The target, a winged helix-turn-helix domain-containing protein from Alphaproteobacteria: MLRRQESDYSRRKRVGVTYRFGGWKLRTKTRELHSPRGEAVRLTKVEHALLVAFLDKPQIPLAREHLLQSTRIHEDIFDRSIDVQILRLRKKLELDASSPRMILTQRGRGYVFALPVERD

The starting minibinder: MSKKKRRRRWFDEELEELIRMLAQYYGEEMLPNFRKFAEIMMEHLGGGGSKASLKRALYRYFADDPDFAEIIDEMFDLFVEIYEEYRRERQ

The predicted pose of the binder on its target:
Amino acid sequence: MLRRQESDYSRRKRVGVTYRFGGWKLRTKTRELHSPRGEAVRLTKVEHALLVAFLDKPQIPLAREHLLQSTRIHEDIFDRSIDVQILRLRKKLELDASSPRMILTQRGRGYVFALPVERD
Amino acid sequence: MSKKKRRRRWFDEELEELIRMLAQYYGEEMLPNFRKFAEIMMEHLGGGGSKASLKRALYRYFADDPDFAEIIDEMFDLFVEIYEEYRRERQ
């Protein structure tokens, strides 16, 4: 029984995952986001972590506290304003950030990634 | 359009987008409060006021609205953060 193989396989999967959604493509190893037109979009570490949190649970509403925890990598200089980070991410993903189609607000509950997501 | 004017326009748009996003989360009835909050911040900090005096002004203005007063500290952190980033990038 090869119990160690699942641990190594899981780690490689996490480090080198590619997500595809609505014609977009995200390579997690390089934090490279490409639009449906192929334009490269740079993400900050926080924006990348936030997007991955959504892409790991597509079409499931995520509470603001959950999203904040998913982005907490550095306690000493961490931005505590998850809504600003959502806005910043929307401005990079949405045609119109005030009329989003991907990252939707759920009144009093948080935010949801509306599209289906494929991962390699 | 100059780089400076384009940056100011993007900040104004980002602020409006934030206001609308907050109204969707907290309830559309709070939209006028978020707009007034932003107006007070821009006038105060744009006129050279301190962050400490801004917070006092916000509490004074919203004293008669206990539901909104409850979230002033969180809104202060949120709005001031975006303003301070705008200020640094202008320089």

The site centres on a target helix bearing Asp83, Val84, Ile86, Leu87, Arg88, Arg90 and Lys91. Nearby lie the target's Arg64, a loop with Arg80 and Ser81, and a strand-and-loop stretch from Thr105 to Tyr111. The binder meets this surface mainly with helices 1 and 4. Every structure and every shift in binding here is computed, not measured. Each mutant carries substitutions in the binder and is compared with the reference, the best design so far.

What does Leu78→Tyr do in helix 4?

Prediction: It is expected to hurt. Leu78 rests against the target's Ser81, Asp83 and Val84. The mutant cannot be placed reliably, but a bulky ring may crowd this spot.

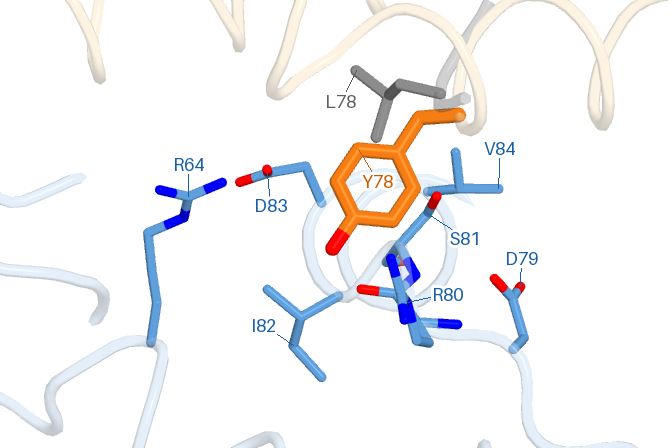
Leu78→Tyr overlaid on the reference pose by target Ser81, Asp83 and Val84, with the old side chain gray, the new one orange and target residues blue. Only one of the repeated predictions is pictured each time, with dashes for its possible hydrogen bonds; some don't hold up in repeat predictions, and the text doesn't count them.

How does Met75→Asp fare in the same helix?

Prediction: The mutant ranks far worse, and its position on the target is uncertain. Met75 has no steady target contact, so the contacts offer no explanation. A charge here might disturb the binder's own fold.

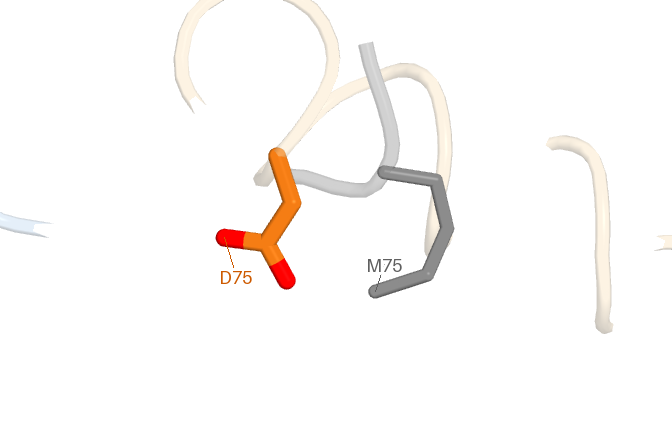
Met75→Asp overlaid on the reference pose, with no target residue close enough to draw.

What follows from Tyr26→Val in helix 1?

Prediction: It is predicted to be strongly deleterious. Tyr26 hydrogen-bonds to the target's Arg64, which valine's short, nonpolar side chain cannot do. That loss is a plausible cause, though no dependable complex emerges.

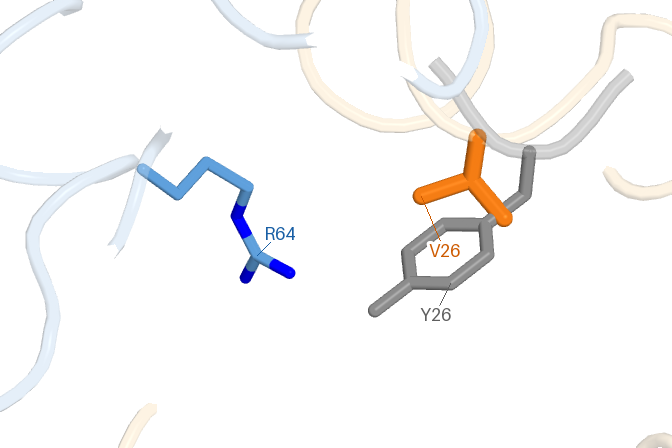
Tyr26→Val overlaid on the reference pose beside target Arg64.

And Tyr25→His, one residue earlier?

Prediction: This is expected to hurt badly. Tyr25 lies against the target's Arg64 and Gly108, and forms a backbone-to-backbone hydrogen bond with Gly108. The mutant's placement is unclear, but a smaller, more polar ring may cover this surface poorly.

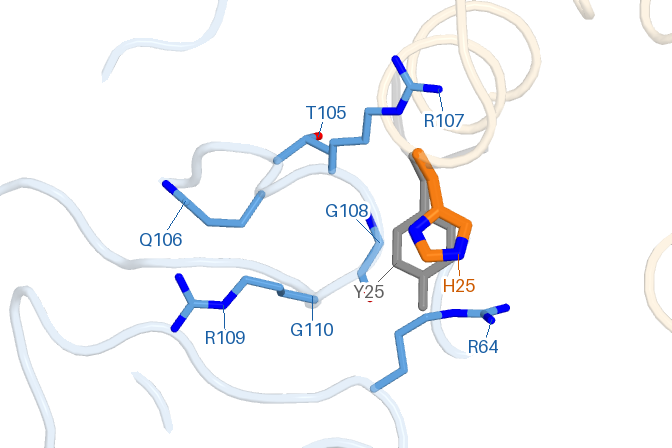
Tyr25→His overlaid on the reference pose near target Arg64 and Thr105 through Gly110.

What happens with Glu14→Ser in helix 1?

Prediction: It ranks far worse. Glu14 forms a salt bridge with the target's Arg88 and leans on its Lys91. Serine is short and uncharged, so losing the bridge probably matters, although the mutant's binding mode is unresolved.

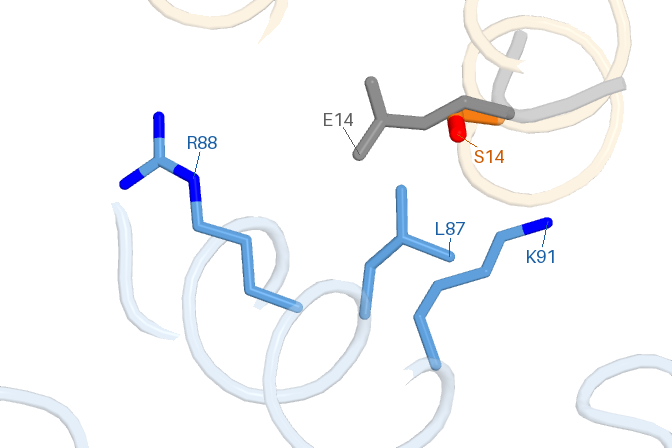
Glu14→Ser with target Leu87, Arg88 and Lys91.

How does helix 4 respond to Glu85→Ile?

Prediction: The effect is predicted to be severely deleterious, with no trustworthy arrangement of the complex. Glu85 also pairs with the target's Arg88, from the other helix. Isoleucine offers no charge, which suggests that this arginine favors acidic partners on both sides.

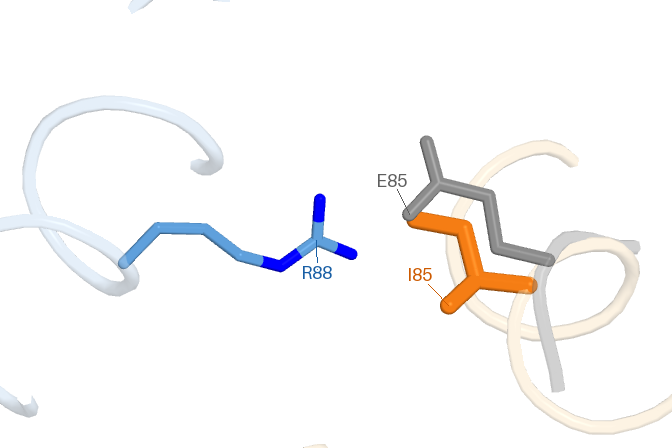
Glu85→Ile overlaid on the reference pose beside target Arg88.

What do Glu17→Leu and Tyr26→Glu do together in helix 1?

Prediction: The pair ranks worse. Leu17 gives up a salt bridge to the target's Lys91 and instead nestles against its Leu87, Lys91, Ala97 and Ser98. Glu26 only grazes target Arg64 and Arg107, losing tyrosine's hydrogen bond. The valine result casts suspicion on position 26, but this mutant cannot separate the two effects.

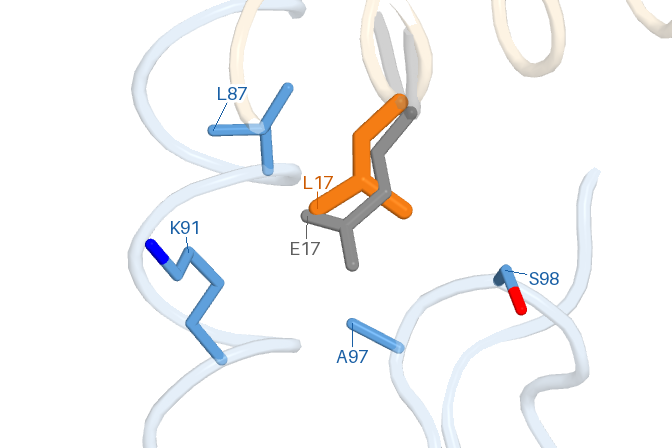
Glu17→Leu with target Leu87, Lys91, Ala97 and Ser98.

Returning to helix 4, what about Leu78→Ala?

Prediction: It is expected to help, and the mutant becomes the reference. Alanine gives up leucine's packing and just brushes the target's Ser81 and Val84. Meanwhile the binder's Glu81 gains a salt bridge to target Arg80 and hydrogen-bonds to the backbone of Ser81 in place of its earlier bond to that residue. Together with the tyrosine result, this suggests that a small side chain lets helix 4 settle better.

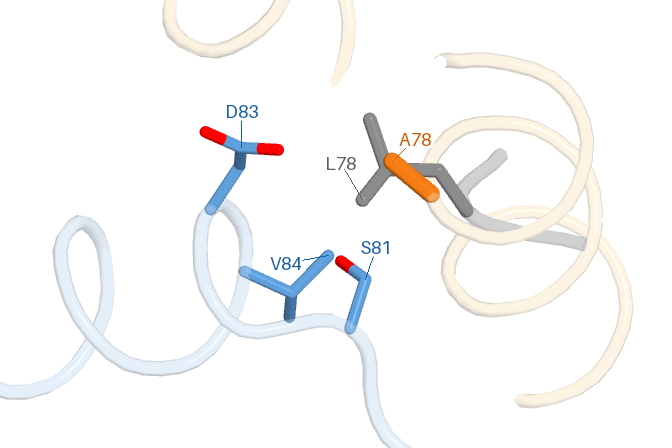
Leu78→Ala with target Ser81, Asp83 and Val84.

How do Glu74→Asp and Glu85→Arg fare as a pair?

Prediction: They rank far worse, and the docking is unreliable. In the reference, Glu74 pairs with the target's Arg64, and Glu85 with its Arg80 and Arg88. Placing an arginine between arginines could cause repulsion, though the shorter acid at position 74 may also contribute.

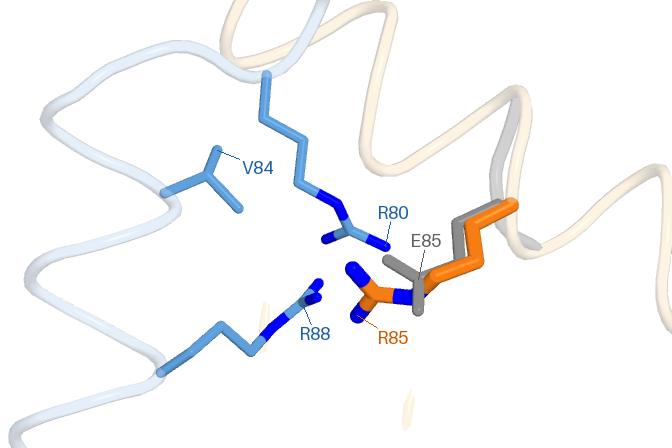
Glu85→Arg overlaid on the reference pose near target Arg80, Val84 and Arg88.

What comes of Glu14→Gln with Gly27→Ala?

Prediction: The combination is expected to hurt greatly, and yields no credible complex. Glutamine lacks the charge with which Glu14 engages the target's Arg88. Gly27, in a loop skimming target Arg107, may allow a turn that alanine strains. Either substitution could be responsible.

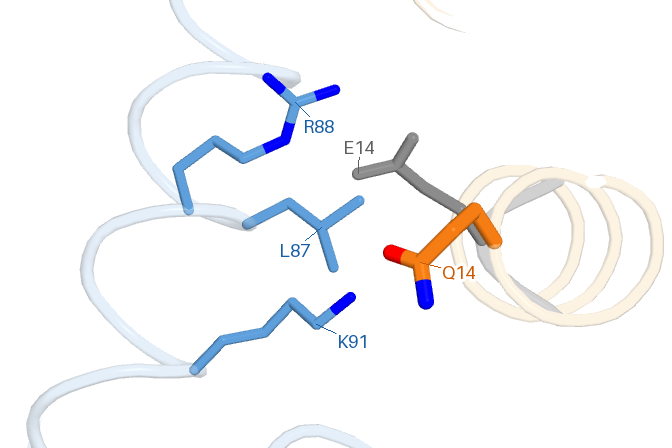
Glu14→Gln overlaid on the reference pose near target Leu87, Arg88 and Lys91.

What if the substitution is Glu14→Asp?

Prediction: It is predicted to be neutral, so the reference keeps glutamate. Aspartate retains the contact with the target's Leu87 and the salt bridge to its Arg88, and adds one to Lys91. Across the residues tried here, negative charge appears to matter more than length.

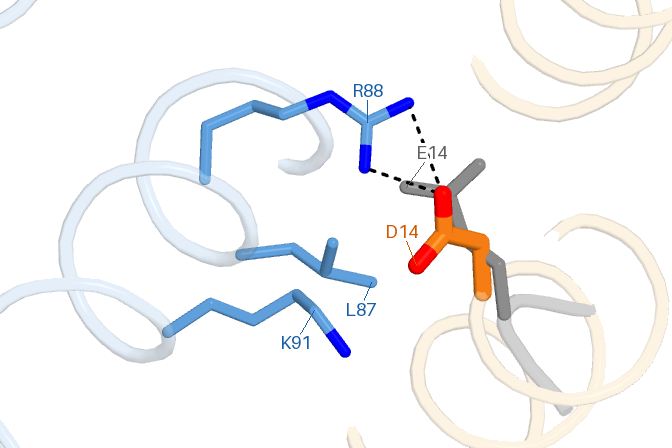
Glu14→Asp with target Leu87, Arg88 and Lys91.

What is the effect of Tyr25→Asp?

Prediction: The mutant ranks far worse. Tyr25 now spans the target's Arg64, Thr105, Gly108 and Gly110. Aspartate still touches Thr105 and forms a salt bridge with Arg64, but it loses the Gly108 backbone bond and sits near the like-charged target Asp83. The binder's Tyr26 and Glu74 also lose their links to Arg64, so the new bridge seems to cost more than it brings.

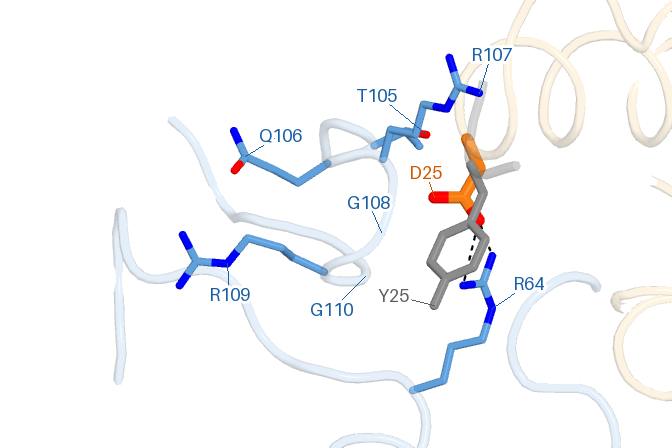
Tyr25→Asp with target Arg64 and Thr105 through Gly110.

How does Glu74→Asp behave alone?

Prediction: It ranks about the same and is not retained. The salt bridge to the target's Arg64 gives way to a hydrogen bond involving backbone. This tolerance points to Glu85→Arg as the likely problem in the earlier pair.

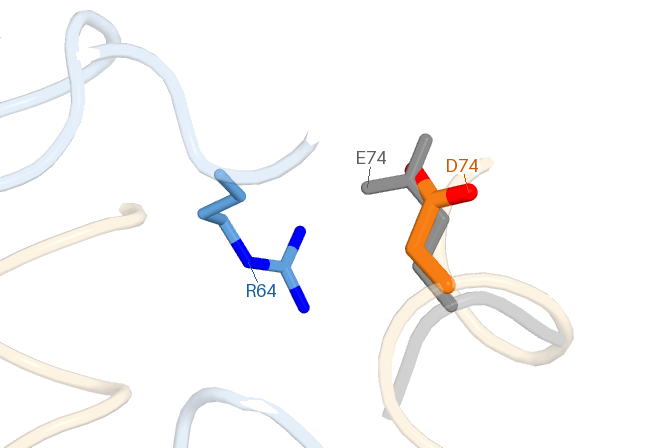
Glu74→Asp beside target Arg64.

What does Glu17→Ser do?

Prediction: It is predicted to be beneficial and joins Ala78 in the reference. Glu17 touches the target's Leu87 and pairs with its Lys91. Serine merely brushes Leu87, while the binder's Leu18 moves into contact with that residue. The contacts do not clearly explain the gain, though the starting glutamate's closeness to target Asp96 hints that an acid is awkward here.

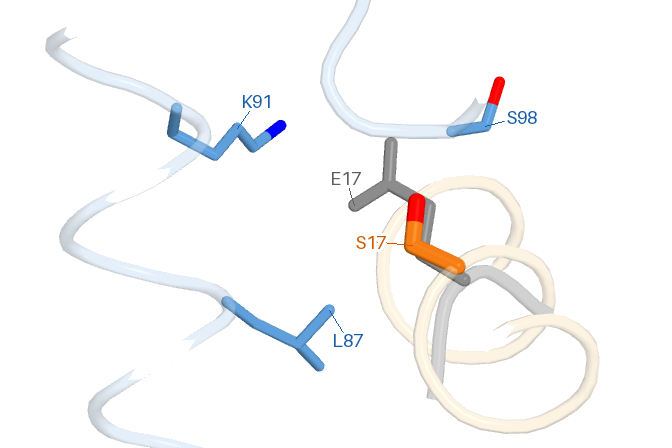
Glu17→Ser with target Leu87, Lys91 and Ser98.

How do Glu81→Gln and Glu85→Arg act together in helix 4?

Prediction: They are expected to hurt sharply, leaving the binder's placement in doubt. Glu81 hydrogen-bonds to the backbone of the target's Ser81 and touches its Val84, while Glu85 pairs with its Arg88. Removing one negative charge and reversing another probably suits this basic patch poorly, but glutamine's share is unknown.

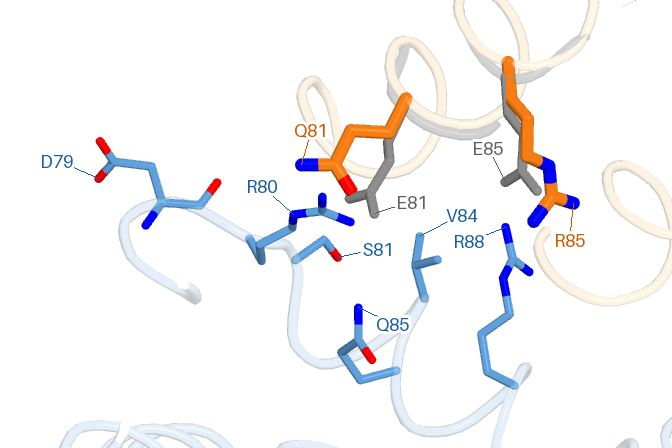
Glu81→Gln and Glu85→Arg overlaid on the reference pose near target Arg80, Ser81, Val84 and Arg88.

What happens with Met21→Gln, in the middle of the interface?

Prediction: It is predicted to be neutral, and the reference stands. Met21 fits against the target's Asp83, Ile86, Leu87, Arg90 and Tyr111. Glutamine stays against Ile86 and Leu87 and hydrogen-bonds to Arg90 and the Asp83 backbone. Those bonds appear to offset the lost nonpolar contact.

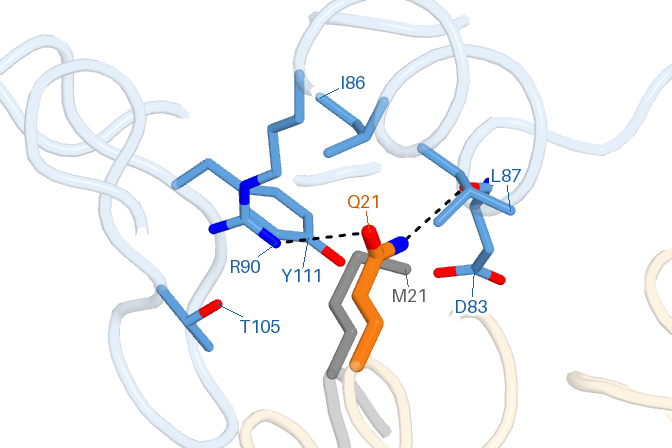
Met21→Gln with target Asp83, Ile86, Leu87, Arg90 and Tyr111.

And Met21→Gln combined with Ser17→Leu?

Prediction: This mutant ranks better, and both substitutions enter the reference. Where serine hardly reaches the target, Leu17 lies against its Lys91, Ala97 and Ser98. Gln21 hydrogen-bonds to target Arg90, Tyr111 and the Asp83 backbone, and the binder's Glu14 gains packing against Leu87 and Lys91. Since Gln21 alone is neutral, leucine probably supplies the gain, perhaps with its help. That also makes Glu26 the likelier fault in the earlier Leu17 mutant.

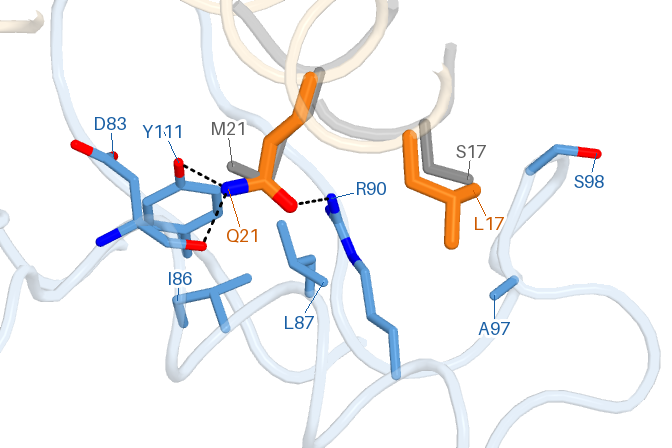
Met21→Gln and Ser17→Leu with target Asp83, Ile86, Arg90, Ala97, Ser98 and Tyr111.

What does Tyr25→Gly do to this reference?

Prediction: It is expected to hurt and is set aside. The backbone bond to the target's Gly108 survives, but the ring's contacts with Arg64, Thr105, Gly108 and Gly110 vanish. As with histidine and aspartate, the result suggests that tyrosine's broad surface is hard to replace.

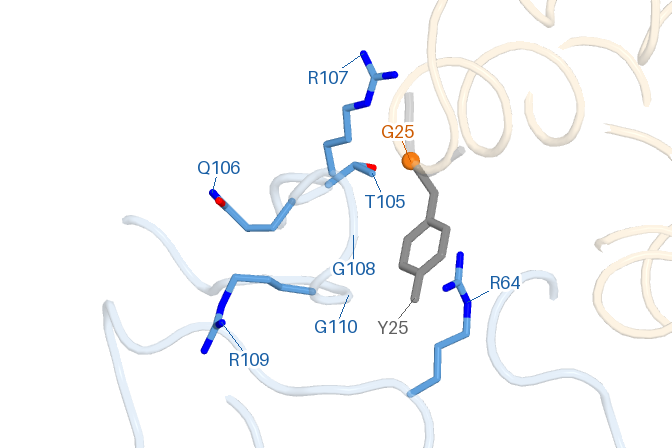
Tyr25→Gly with target Arg64 and Thr105 through Gly110.

The best design overall carries Glu17→Leu, Met21→Gln and Leu78→Ala. It ranks far better than the start, and its interface is modelled with confidence.

Its sequence: MSKKKRRRRWFDEELELLIRQLAQYYGEEMLPNFRKFAEIMMEHLGGGGSKASLKRALYRYFADDPDFAEIIDEMFDAFVEIYEEYRRERQ

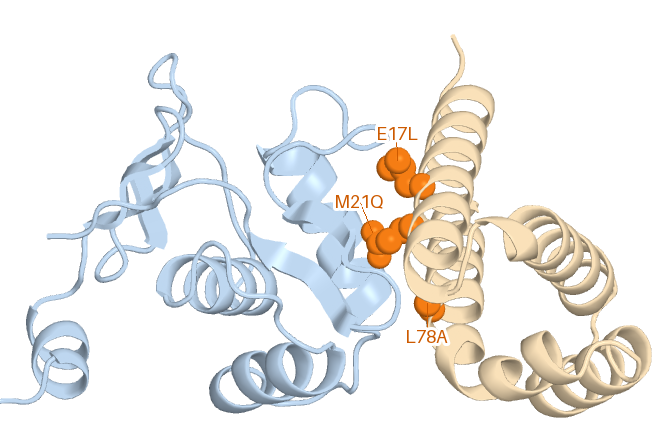
The final complex, with the target pale blue, the binder pale orange and the side chains that differ from the start as orange spheres.

Against this target, the predictions favor acids facing the basic patch: glutamate or aspartate at binder position 14 for target Arg88 and Lys91, and glutamate at 85 for target Arg80 and Arg88, with Glu81 alongside. They favor tyrosines at binder positions 25 and 26, the first covering the surface around target Gly108 and the second hydrogen-bonding to Arg64, where either acid serves at binder position 74.

Between these anchors, they favor leucine at binder position 17, against target Lys91, Ala97 and Ser98, and a small residue at 78, beside target Ser81 and Val84. Position 21 accepts methionine's packing or glutamine's hydrogen bonds. The changes to avoid are removing the charge at 14 or 85, reversing it at 85, replacing either tyrosine with a smaller or acidic residue, putting a large ring at 78, and introducing aspartate at 75, even though that position makes no steady contact with the target.